# Antibody Fv designs against a PhnA family protein

Target, a PhnA family protein (possibly a single domain) from the Terrabacteria group: MDVRDANGNPLTDGDSVTVIKDLKVKGASGAIKQGTKVKNIRLVEGDHNIDCKVDGFGPMKLKSEFVKKL

Starting antibody Fv: VH: QVQLVQSGAEVKKPGASVKVSCKASGYSFTGNVYNWVRQAPGQGLEWMGWILPSIGKTNYAQKVQGRVTMTADTSTSTAYMDLRSLRSDDTAVYYCARIELGAYSAYSDDSIVWGQGTTVTVSS VL: DIVMTQTPLSLSVTPGQPASISCKSSQSLDDEDDPNNLYWYLQKPGQPPQLLIYENSNRASGVPDRFSGSGSGTDFTLKISRVEAEDVGIYYCMQLLSESLTFGQGTKVEIK

Predicted starting complex, target first:
Amino acid sequence: MDVRDANGNPLTDGDSVTVIKDLKVKGASGAIKQGTKVKNIRLVEGDHNIDCKVDGFGPMKLKSEFVKKL
Amino acid sequence: QVQLVQSGAEVKKPGASVKVSCKASGYSFTGNVYNWVRQAPGQGLEWMGWILPSIGKTNYAQKVQGRVTMTADTSTSTAYMDLRSLRSDDTAVYYCARIELGAYSAYSDDSIVWGQGTTVTVSS
Amino acid sequence: DIVMTQTPLSLSVTPGQPASISCKSSQSLDDEDDPNNLYWYLQKPGQPPQLLIYENSNRASGVPDRFSGSGSGTDFTLKISRVEAEDVGIYYCMQLLSESLTFGQGTKVEIK
């Protein structure tokens, strides 16, 4: 699968990314703030194509269009 | 395949407590938020609160604030709802509902999964 | 809290005829650029709620195409193009925008 960050850069398993804007979290209260660093991502099929762990929330899924590769 | 299995029916007297369990299988327990929703006989669905097991965070509905404690045991993949100081109007079917944790929408049809329900009857 | 208001609260339908259920929210359910925070459930007697429509307009697995959801902002509609006997039950809309789940009051659908 061809997964790209918000700038069109390709992503791979194990990459580190940062969140490019405040992201509302569905299912729980709070937001992931812009600039939050997310390490060791795993790519998955579907709209939420990044499995990861986010400080303050734990395991969750993100969209690659809302991150940029470090 | 995600499945939620709840504990069996309970009969309680006013003033007692009840603890309902909700065991998850098929997926990671900690990537989800576990909601509790109840339904009194002949009434609609009423949200009671949720727990995020990964960090132990909870959010309770105002109506039950102070009487409810939601907990989780990650080693057994089980969420719990403990409702204290029971009253007759707490008689209801209690559901757990799992919501997959994610930023922004694009959930699939299995992102929200419900347990089978637990009947709690409070009578003197 | 976001208040969800359903109309009608009860609907008696001749088999094979269409039905329409309205759900209005006290504030916009739009998030960024889409209305994907609205869900429809059917609850049959003695059963937990069953997902019909997720994210405003997507049918859940196994749900017939006679069910459709639409709307945006504060106004949402569930349509059943031809009501069948198996469609009897109470329909709920639910929002997933806020920190809590809130449900409409329910619409009971019966066959005449």

The site comprised a lysine-rich target loop, Lys21 to Ser29, and a largely strand-forming stretch, Gly56 to Lys63, with His48, Asn49 and Phe66 nearby. In the starting model, CDR-H3 touched both segments, CDR-H2 lay against target Ala28, Ser29 and Phe57, and the light chain met the loop.

All structures and binding outcomes here were predicted, with no affinity measurements behind them. Numbering runs sequentially along each chain, not by an antibody scheme. Each design was built on and compared with the template, meaning the best design up to that point.

## 1. CDR-L3

Light-chain L97F left predicted binding essentially unchanged. Leu97 and Phe97 both hydrogen-bonded to target Lys24 through the backbone, which needs no particular side chain. Heavy-chain Tyr104 lost its bond to target His48, and heavy-chain Ala106 its contact with Asp47, at no evident cost. The template was kept.

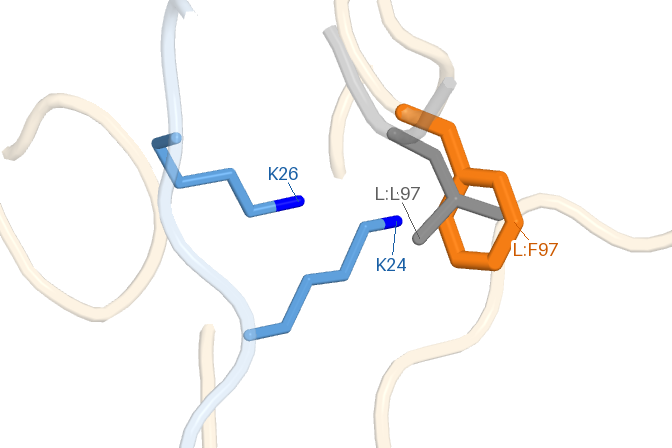
Light-chain L97F near target Lys24 and Lys26, with the old side chain gray, the new one orange and target residues blue. Throughout, dashed lines are the polar contacts of just the one model drawn; the text follows the consensus of the predictions, so the two can differ.

## 2. CDR-H1 and CDR-L3

Heavy-chain T30V + light-chain L97Y was predicted to be tolerated, without a gain. Val30 packed against target Pro59, which threonine had only grazed, while Tyr97 preserved the backbone bond to target Lys24. Neither replacement was carried forward.

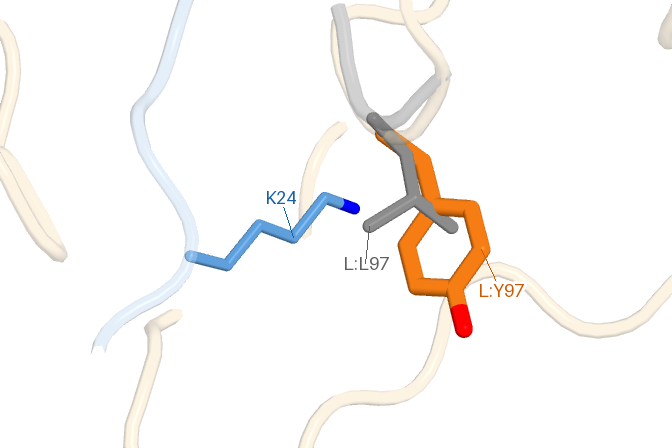
Light-chain L97Y beside target Lys24.

## 3. CDR-H3 and CDR-L1

Heavy-chain L101Y + A106P with light-chain D31S underperformed in silico and was dropped. The complex could not be modelled reliably, so its contacts are unknown. In the template, Leu101 lay against target Val25 and Met60 and paired backbones with Lys61, Ala106 touched Asp47, and Asp31 brushed Lys24. Tyrosine may have been too large, or proline may have distorted the loop, but the effects could not be separated.

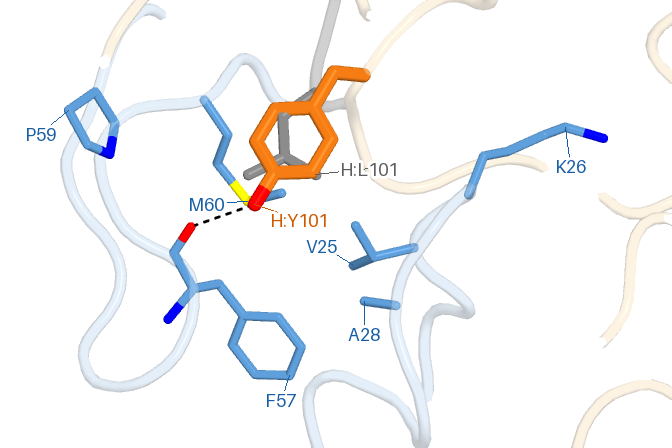
Heavy-chain L101Y among target Val25, Lys26, Ala28, Phe57, Pro59 and Met60.

## 4. CDR-H3 and CDR-L3

Predicted binding was reduced by heavy-chain A103W + light-chain S98E, and the template stayed. No dependable pose emerged. Ala103 had sat against target Leu23, its backbone bonded to His48 and Lys61, whereas Ser98 had hardly reached Lys24. Tryptophan in so closely engaged a position was the likelier cause, though it was not tested alone.

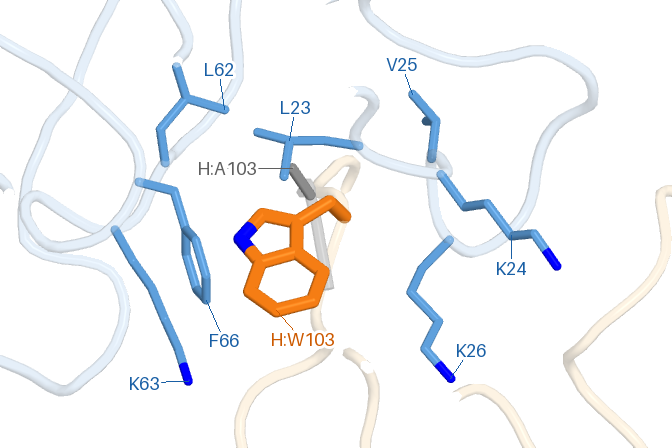
Heavy-chain A103W with target Leu23 to Lys26, Leu62, Lys63 and Phe66.

## 5. CDR-H3, CDR-L1 and CDR-L3

Heavy-chain Y104G with light-chain P35F + L97F outperformed the template in silico and took its place. Tyr104 had packed against target Lys21, Leu23 and Phe66 and hydrogen-bonded to Asp22, Lys24 and His48; glycine kept only glancing contacts. Like the proline before it, Phe35 had no consistent target partner, and Phe97 retained the bond to Lys24. Light-chain Asp33 gained contact with target Lys21, while heavy-chain Ser105 lost its packing on Lys26.

These contacts did not readily explain the gain. Because L97F alone had been neutral, one or both of the other replacements probably mattered, perhaps by letting CDR-L1 approach the target.

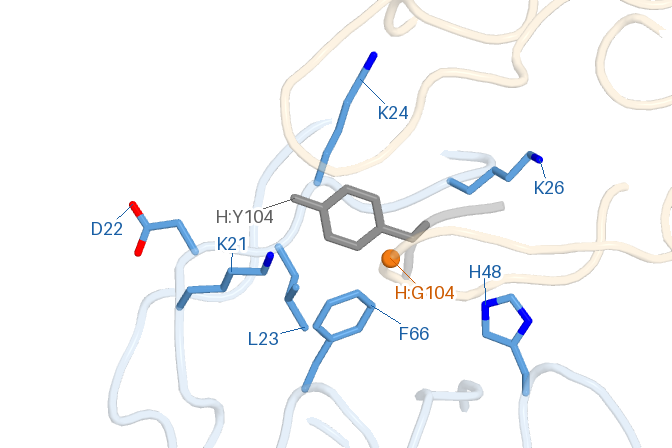
Heavy-chain Y104G with target Lys21 to Lys24, Lys26, His48 and Phe66.

## 6. Light-chain CDRs

Light-chain D34E + E55V + F97L had a roughly neutral predicted effect and was not adopted. Val55 gave up the salt bridge from Glu55 to target Lys26, Glu34 lost the aspartate's faint contact with that lysine, and Leu97 lacked the bond to Lys24. Light-chain Asp33 also left Lys21. These contacts seemed dispensable here, possibly because exposed lysines are already well solvated.

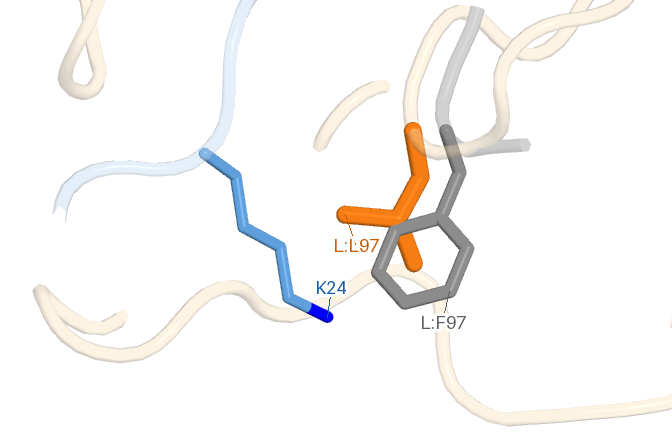
Light-chain F97L beside target Lys24.

## 7. CDR-L3

Light-chain L96P was predicted to diminish binding and was discarded. Leu96 had only skimmed target Lys26, and proline skimmed Gly27 instead, but neighbouring Phe97 lost its backbone bond to target Lys24. As design 6 had tolerated that loss, a wider change in loop shape from the rigid proline was a plausible cause.

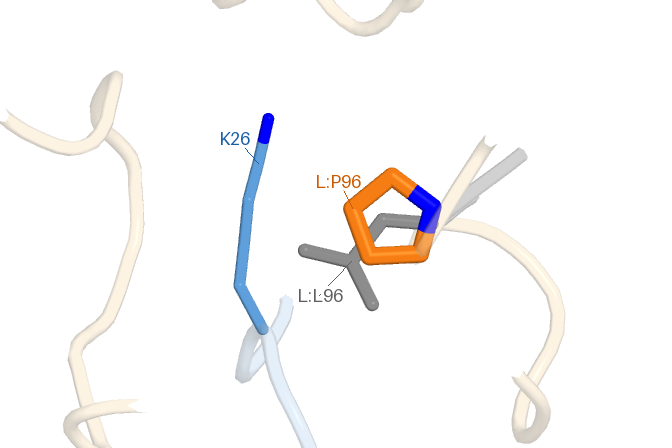
Light-chain L96P near target Lys26.

## 8. CDR-H1 and CDR-H2

Heavy-chain V33L + W50S + S54I had a strongly negative predicted effect, leaving the template in place. The design could not be positioned with confidence. Val33 had rested on target Gly27, Trp50 on Ala28, and Ser54 had hydrogen-bonded to the backbone of Phe57. The replacements added bulk, removed a broad ring and deleted a hydroxyl, respectively; any of these could have spoiled the fit.

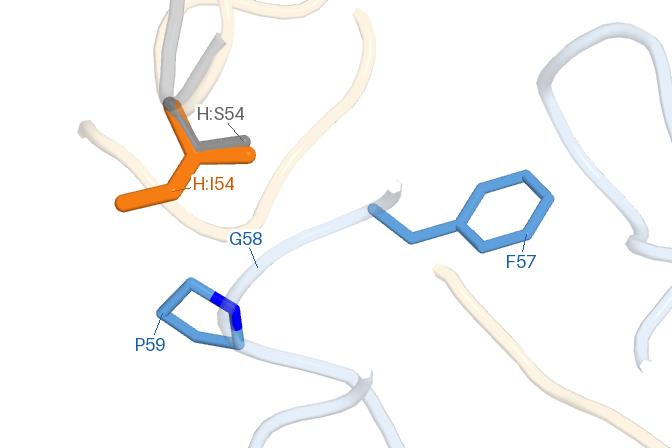
Heavy-chain S54I, laid onto the template's pose, near target Phe57, Gly58 and Pro59.

## 9. CDR-H2, CDR-H3 and CDR-L3

Heavy-chain S54F + A103W with light-chain F97R was predicted to be severely damaging and was set aside. No trustworthy pose was obtained. Phe54 lacked the hydroxyl that had bonded to target Phe57, Trp103 again put bulk where alanine met Leu23, and Arg97 placed positive charge where the template contacted Lys24. Each was a plausible liability, but none was isolated.

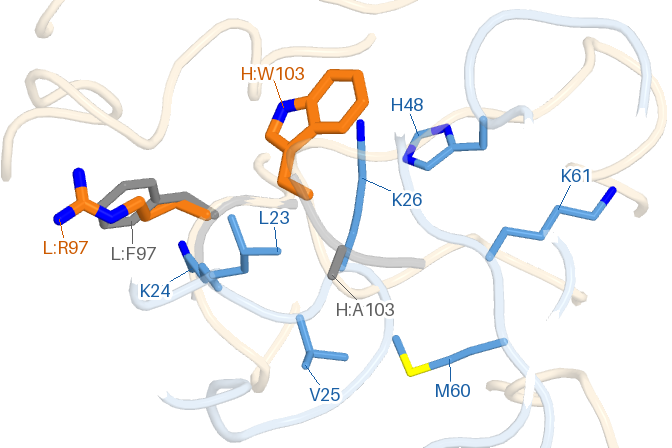
Heavy-chain A103W and light-chain F97R, laid onto the template's pose, with target Leu23 to Lys26, His48, Met60 and Lys61.

## 10. CDR-H1 and CDR-H3

With heavy-chain G31D + G102Q, predicted binding was reduced, so both glycines stayed. Asp31 turned a marginal contact with target Pro59 into packing. Gln102 kept the backbone pairing with target Lys26 and also reached His48. The added contacts did not account for the decline; the loops may have needed glycine's conformational freedom.

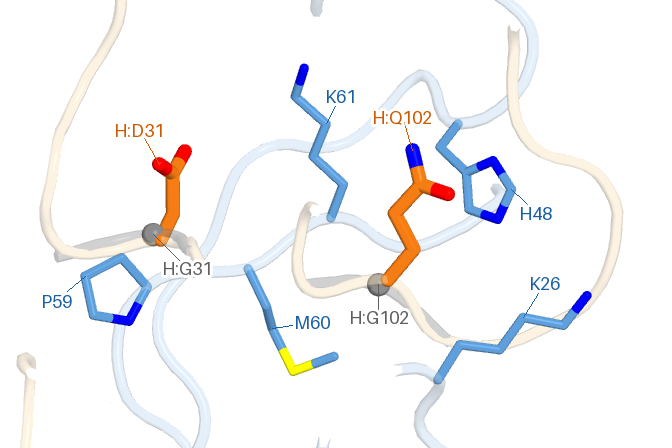
Heavy-chain G102Q and G31D with target Lys26, His48, Pro59, Met60 and Lys61.

## 11. CDR-H2, CDR-H3 and CDR-L2

Heavy-chain I55E + G104H with light-chain E55L underperformed the template in silico and was not kept. Where Ile55 had packed on target Gly56, glutamate also touched Phe57 and bonded to the Gly58 backbone. His104 restored backbone bonds to target Lys24 and His48 and packed on Phe66. Meanwhile, light-chain Leu55 lost the Lys26 salt bridge, and light-chain Asp33 lost contact with Lys21. Design 6 had absorbed both losses, which cast tentative suspicion on the heavy-chain replacements.

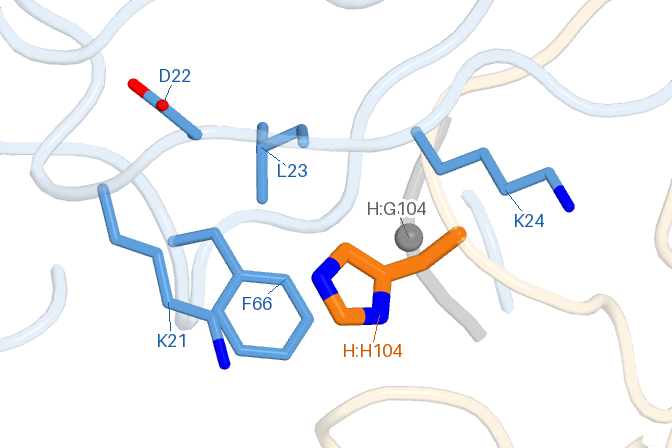
Heavy-chain G104H with target Lys21 to Lys24 and Phe66.

## 12. CDR-H1

Predicted binding was about the same after heavy-chain Y27F. Neither ring touched the target consistently, so the hydroxyl apparently mattered little. Heavy-chain Ala106 gained a backbone bond to target His48 without evident benefit, and Tyr27 was retained.

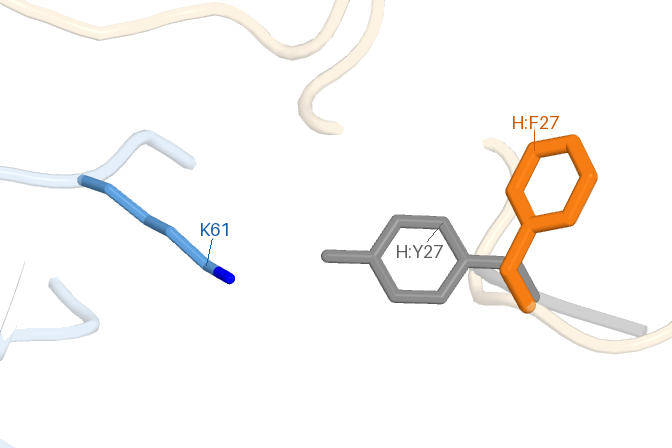
Heavy-chain Y27F shown with target Lys61.

## 13. CDR-H3

Heavy-chain A103S was predicted to diminish binding sharply and was rejected. One added hydroxyl was enough to leave the pose unreliable. The alanine methyl had packed on target Leu23, beside the backbone pairing with Lys61, and burying a polar group there was probably costly. Together with the tryptophan designs, this suggested a tight, nonpolar pocket.

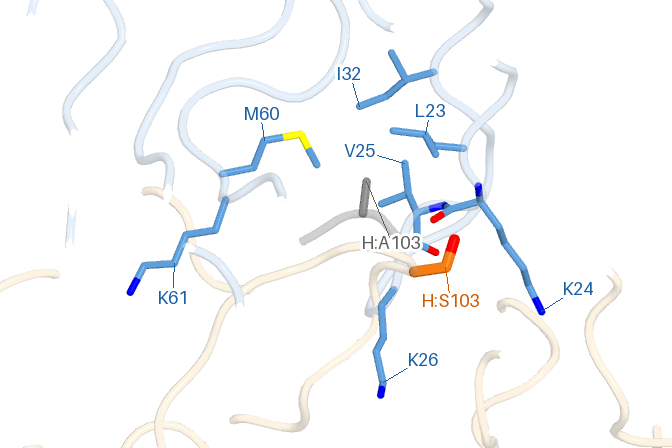
Heavy-chain A103S, laid onto the template's pose, among target Leu23 to Lys26, Ile32, Met60 and Lys61.

## 14. CDR-H1

Heavy-chain T30L improved predicted binding, and this design became the template. Leucine packed against target Pro59, which threonine had scarcely reached, although light-chain Asp33 lost its packing on Lys21. Valine had also contacted Pro59 in design 2 without a gain, so leucine's longer nonpolar side chain may have covered the ring better, though the backgrounds differed.

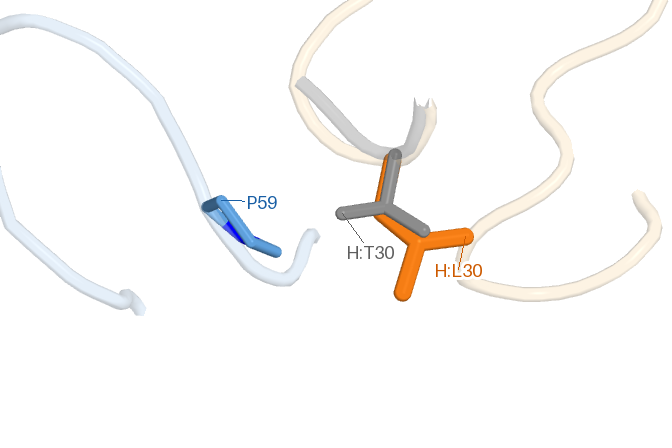
Heavy-chain T30L beside target Pro59.

## 15. CDR-H2 and CDR-L1

The predicted effect of heavy-chain L52I + light-chain N37Y was negative, and the template held. Like leucine, Ile52 only brushed target Ala28 and Phe57. Tyr37 packed on target Lys24, whereas asparagine had grazed Lys26. In the heavy chain, Ser54 gained contact with target Pro59, and Ala103 and Gly104 gained backbone bonds to His48 and Lys24, respectively, but Leu101 lost Val25. That hydrophobic contact may have been worth more than the additions.

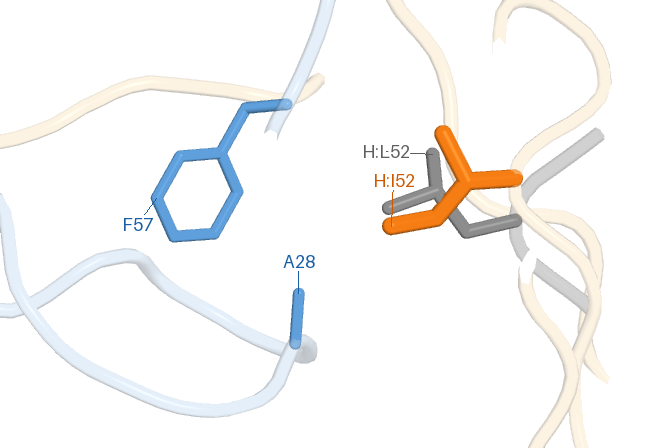
Heavy-chain L52I near target Ala28 and Phe57.

## 16. CDR-H3 and CDR-L3

Heavy-chain S105V + light-chain E99D was predicted to boost binding and was adopted as the template. Ser105 had made only fleeting contact with target Lys26 and Lys63. Valine packed against Asn49, Lys61, Leu62 and Lys63, plausibly exploiting the nonpolar stems of the lysines. The shorter Asp99 kept the glutamate's packing on target Ser29 and added a hydrogen bond to it. Either replacement, or both, could have supplied the gain.

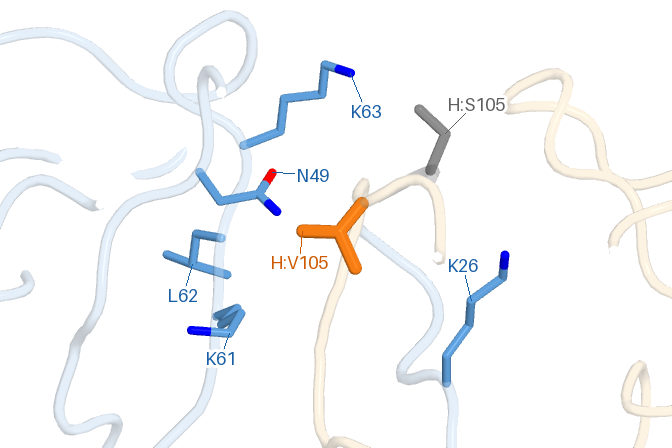
Heavy-chain S105V with target Lys26, Asn49, Lys61, Leu62 and Lys63.

## 17. CDR-L1 and CDR-L3

Light-chain D33N + N37Y + S100P greatly underperformed in silico and was not carried forward. In this template Asp33 formed a salt bridge with target Lys21; neutral asparagine offered a hydrogen bond instead and packed on Lys21 and Phe66. Tyr37 again met Lys24, and position 100 stayed clear of the target. Heavy-chain Glu100 gained contact with target Lys61, but heavy-chain Leu30 lost Pro59 and Val105 lost Asn49. Both the missing charge and a shifted pose may have contributed.

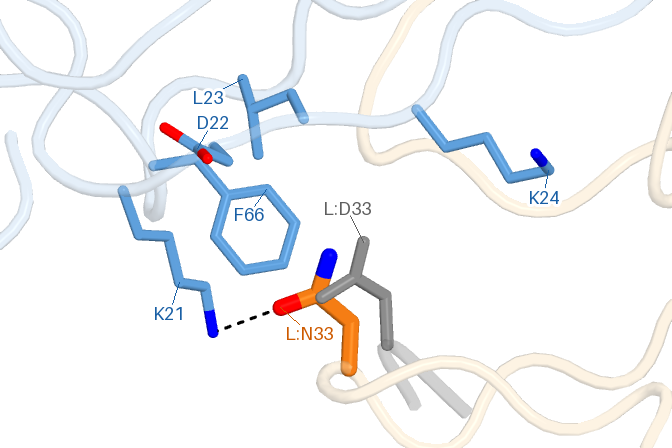
Light-chain D33N with target Lys21 to Lys24 and Phe66.

## The final design

Design 16 was the best overall, with a confidently modelled interface and far better predicted binding than the start. It carried heavy-chain T30L + Y104G + S105V and light-chain P35F + L97F + E99D. In its model, light-chain Phe35 packed on target Phe66.

Final sequence: VH: QVQLVQSGAEVKKPGASVKVSCKASGYSFLGNVYNWVRQAPGQGLEWMGWILPSIGKTNYAQKVQGRVTMTADTSTSTAYMDLRSLRSDDTAVYYCARIELGAGVAYSDDSIVWGQGTTVTVSS VL: DIVMTQTPLSLSVTPGQPASISCKSSQSLDDEDDFNNLYWYLQKPGQPPQLLIYENSNRASGVPDRFSGSGSGTDFTLKISRVEAEDVGIYYCMQLFSDSLTFGQGTKVEIK

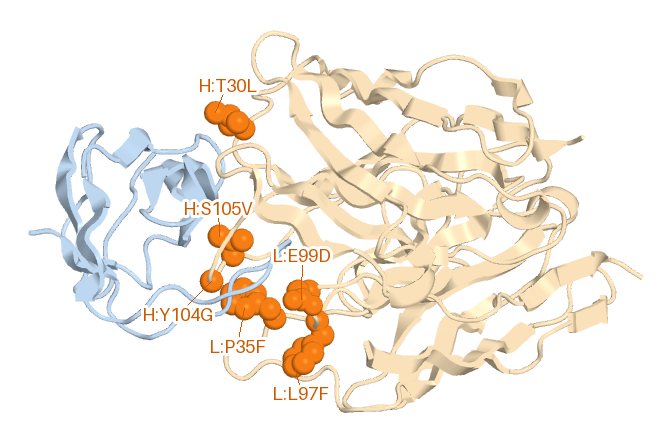
The final complex, with the target pale blue, the binder pale orange and side chains that differ from the start as orange spheres.

## What the target wants from a binder

The predictions favored a CDR-H3 that paired its backbone with target Lys26 and Lys61 and presented compact, nonpolar side chains. In the heavy chain, this meant Leu101 against target Val25 and Met60, Ala103 against Leu23 and Ile32, and Val105 beside Lys61 to Lys63, with glycine at 102 and 104. Around this core, heavy-chain Leu30 covered target Pro59, Val33 and Trp50 met Gly27 to Ser29, and Ser54 bonded to the Phe57 backbone.

In the light chain, the favored design set Asp33 against target Lys21, Asp99 against Ser29 and Phe35 against Phe66. The Glu55 salt bridge to Lys26 appeared less essential, and position 97 accepted leucine, phenylalanine or tyrosine.

The clearest replacements to avoid were serine at heavy-chain 103 and proline at light-chain 96, each predicted to be damaging alone. Tryptophan at heavy-chain 103, bulky hydrophobic residues at heavy-chain 54 and tyrosine at light-chain 37 were also suspect, though tested only in combinations. Extra contacts did not by themselves ensure better predicted binding.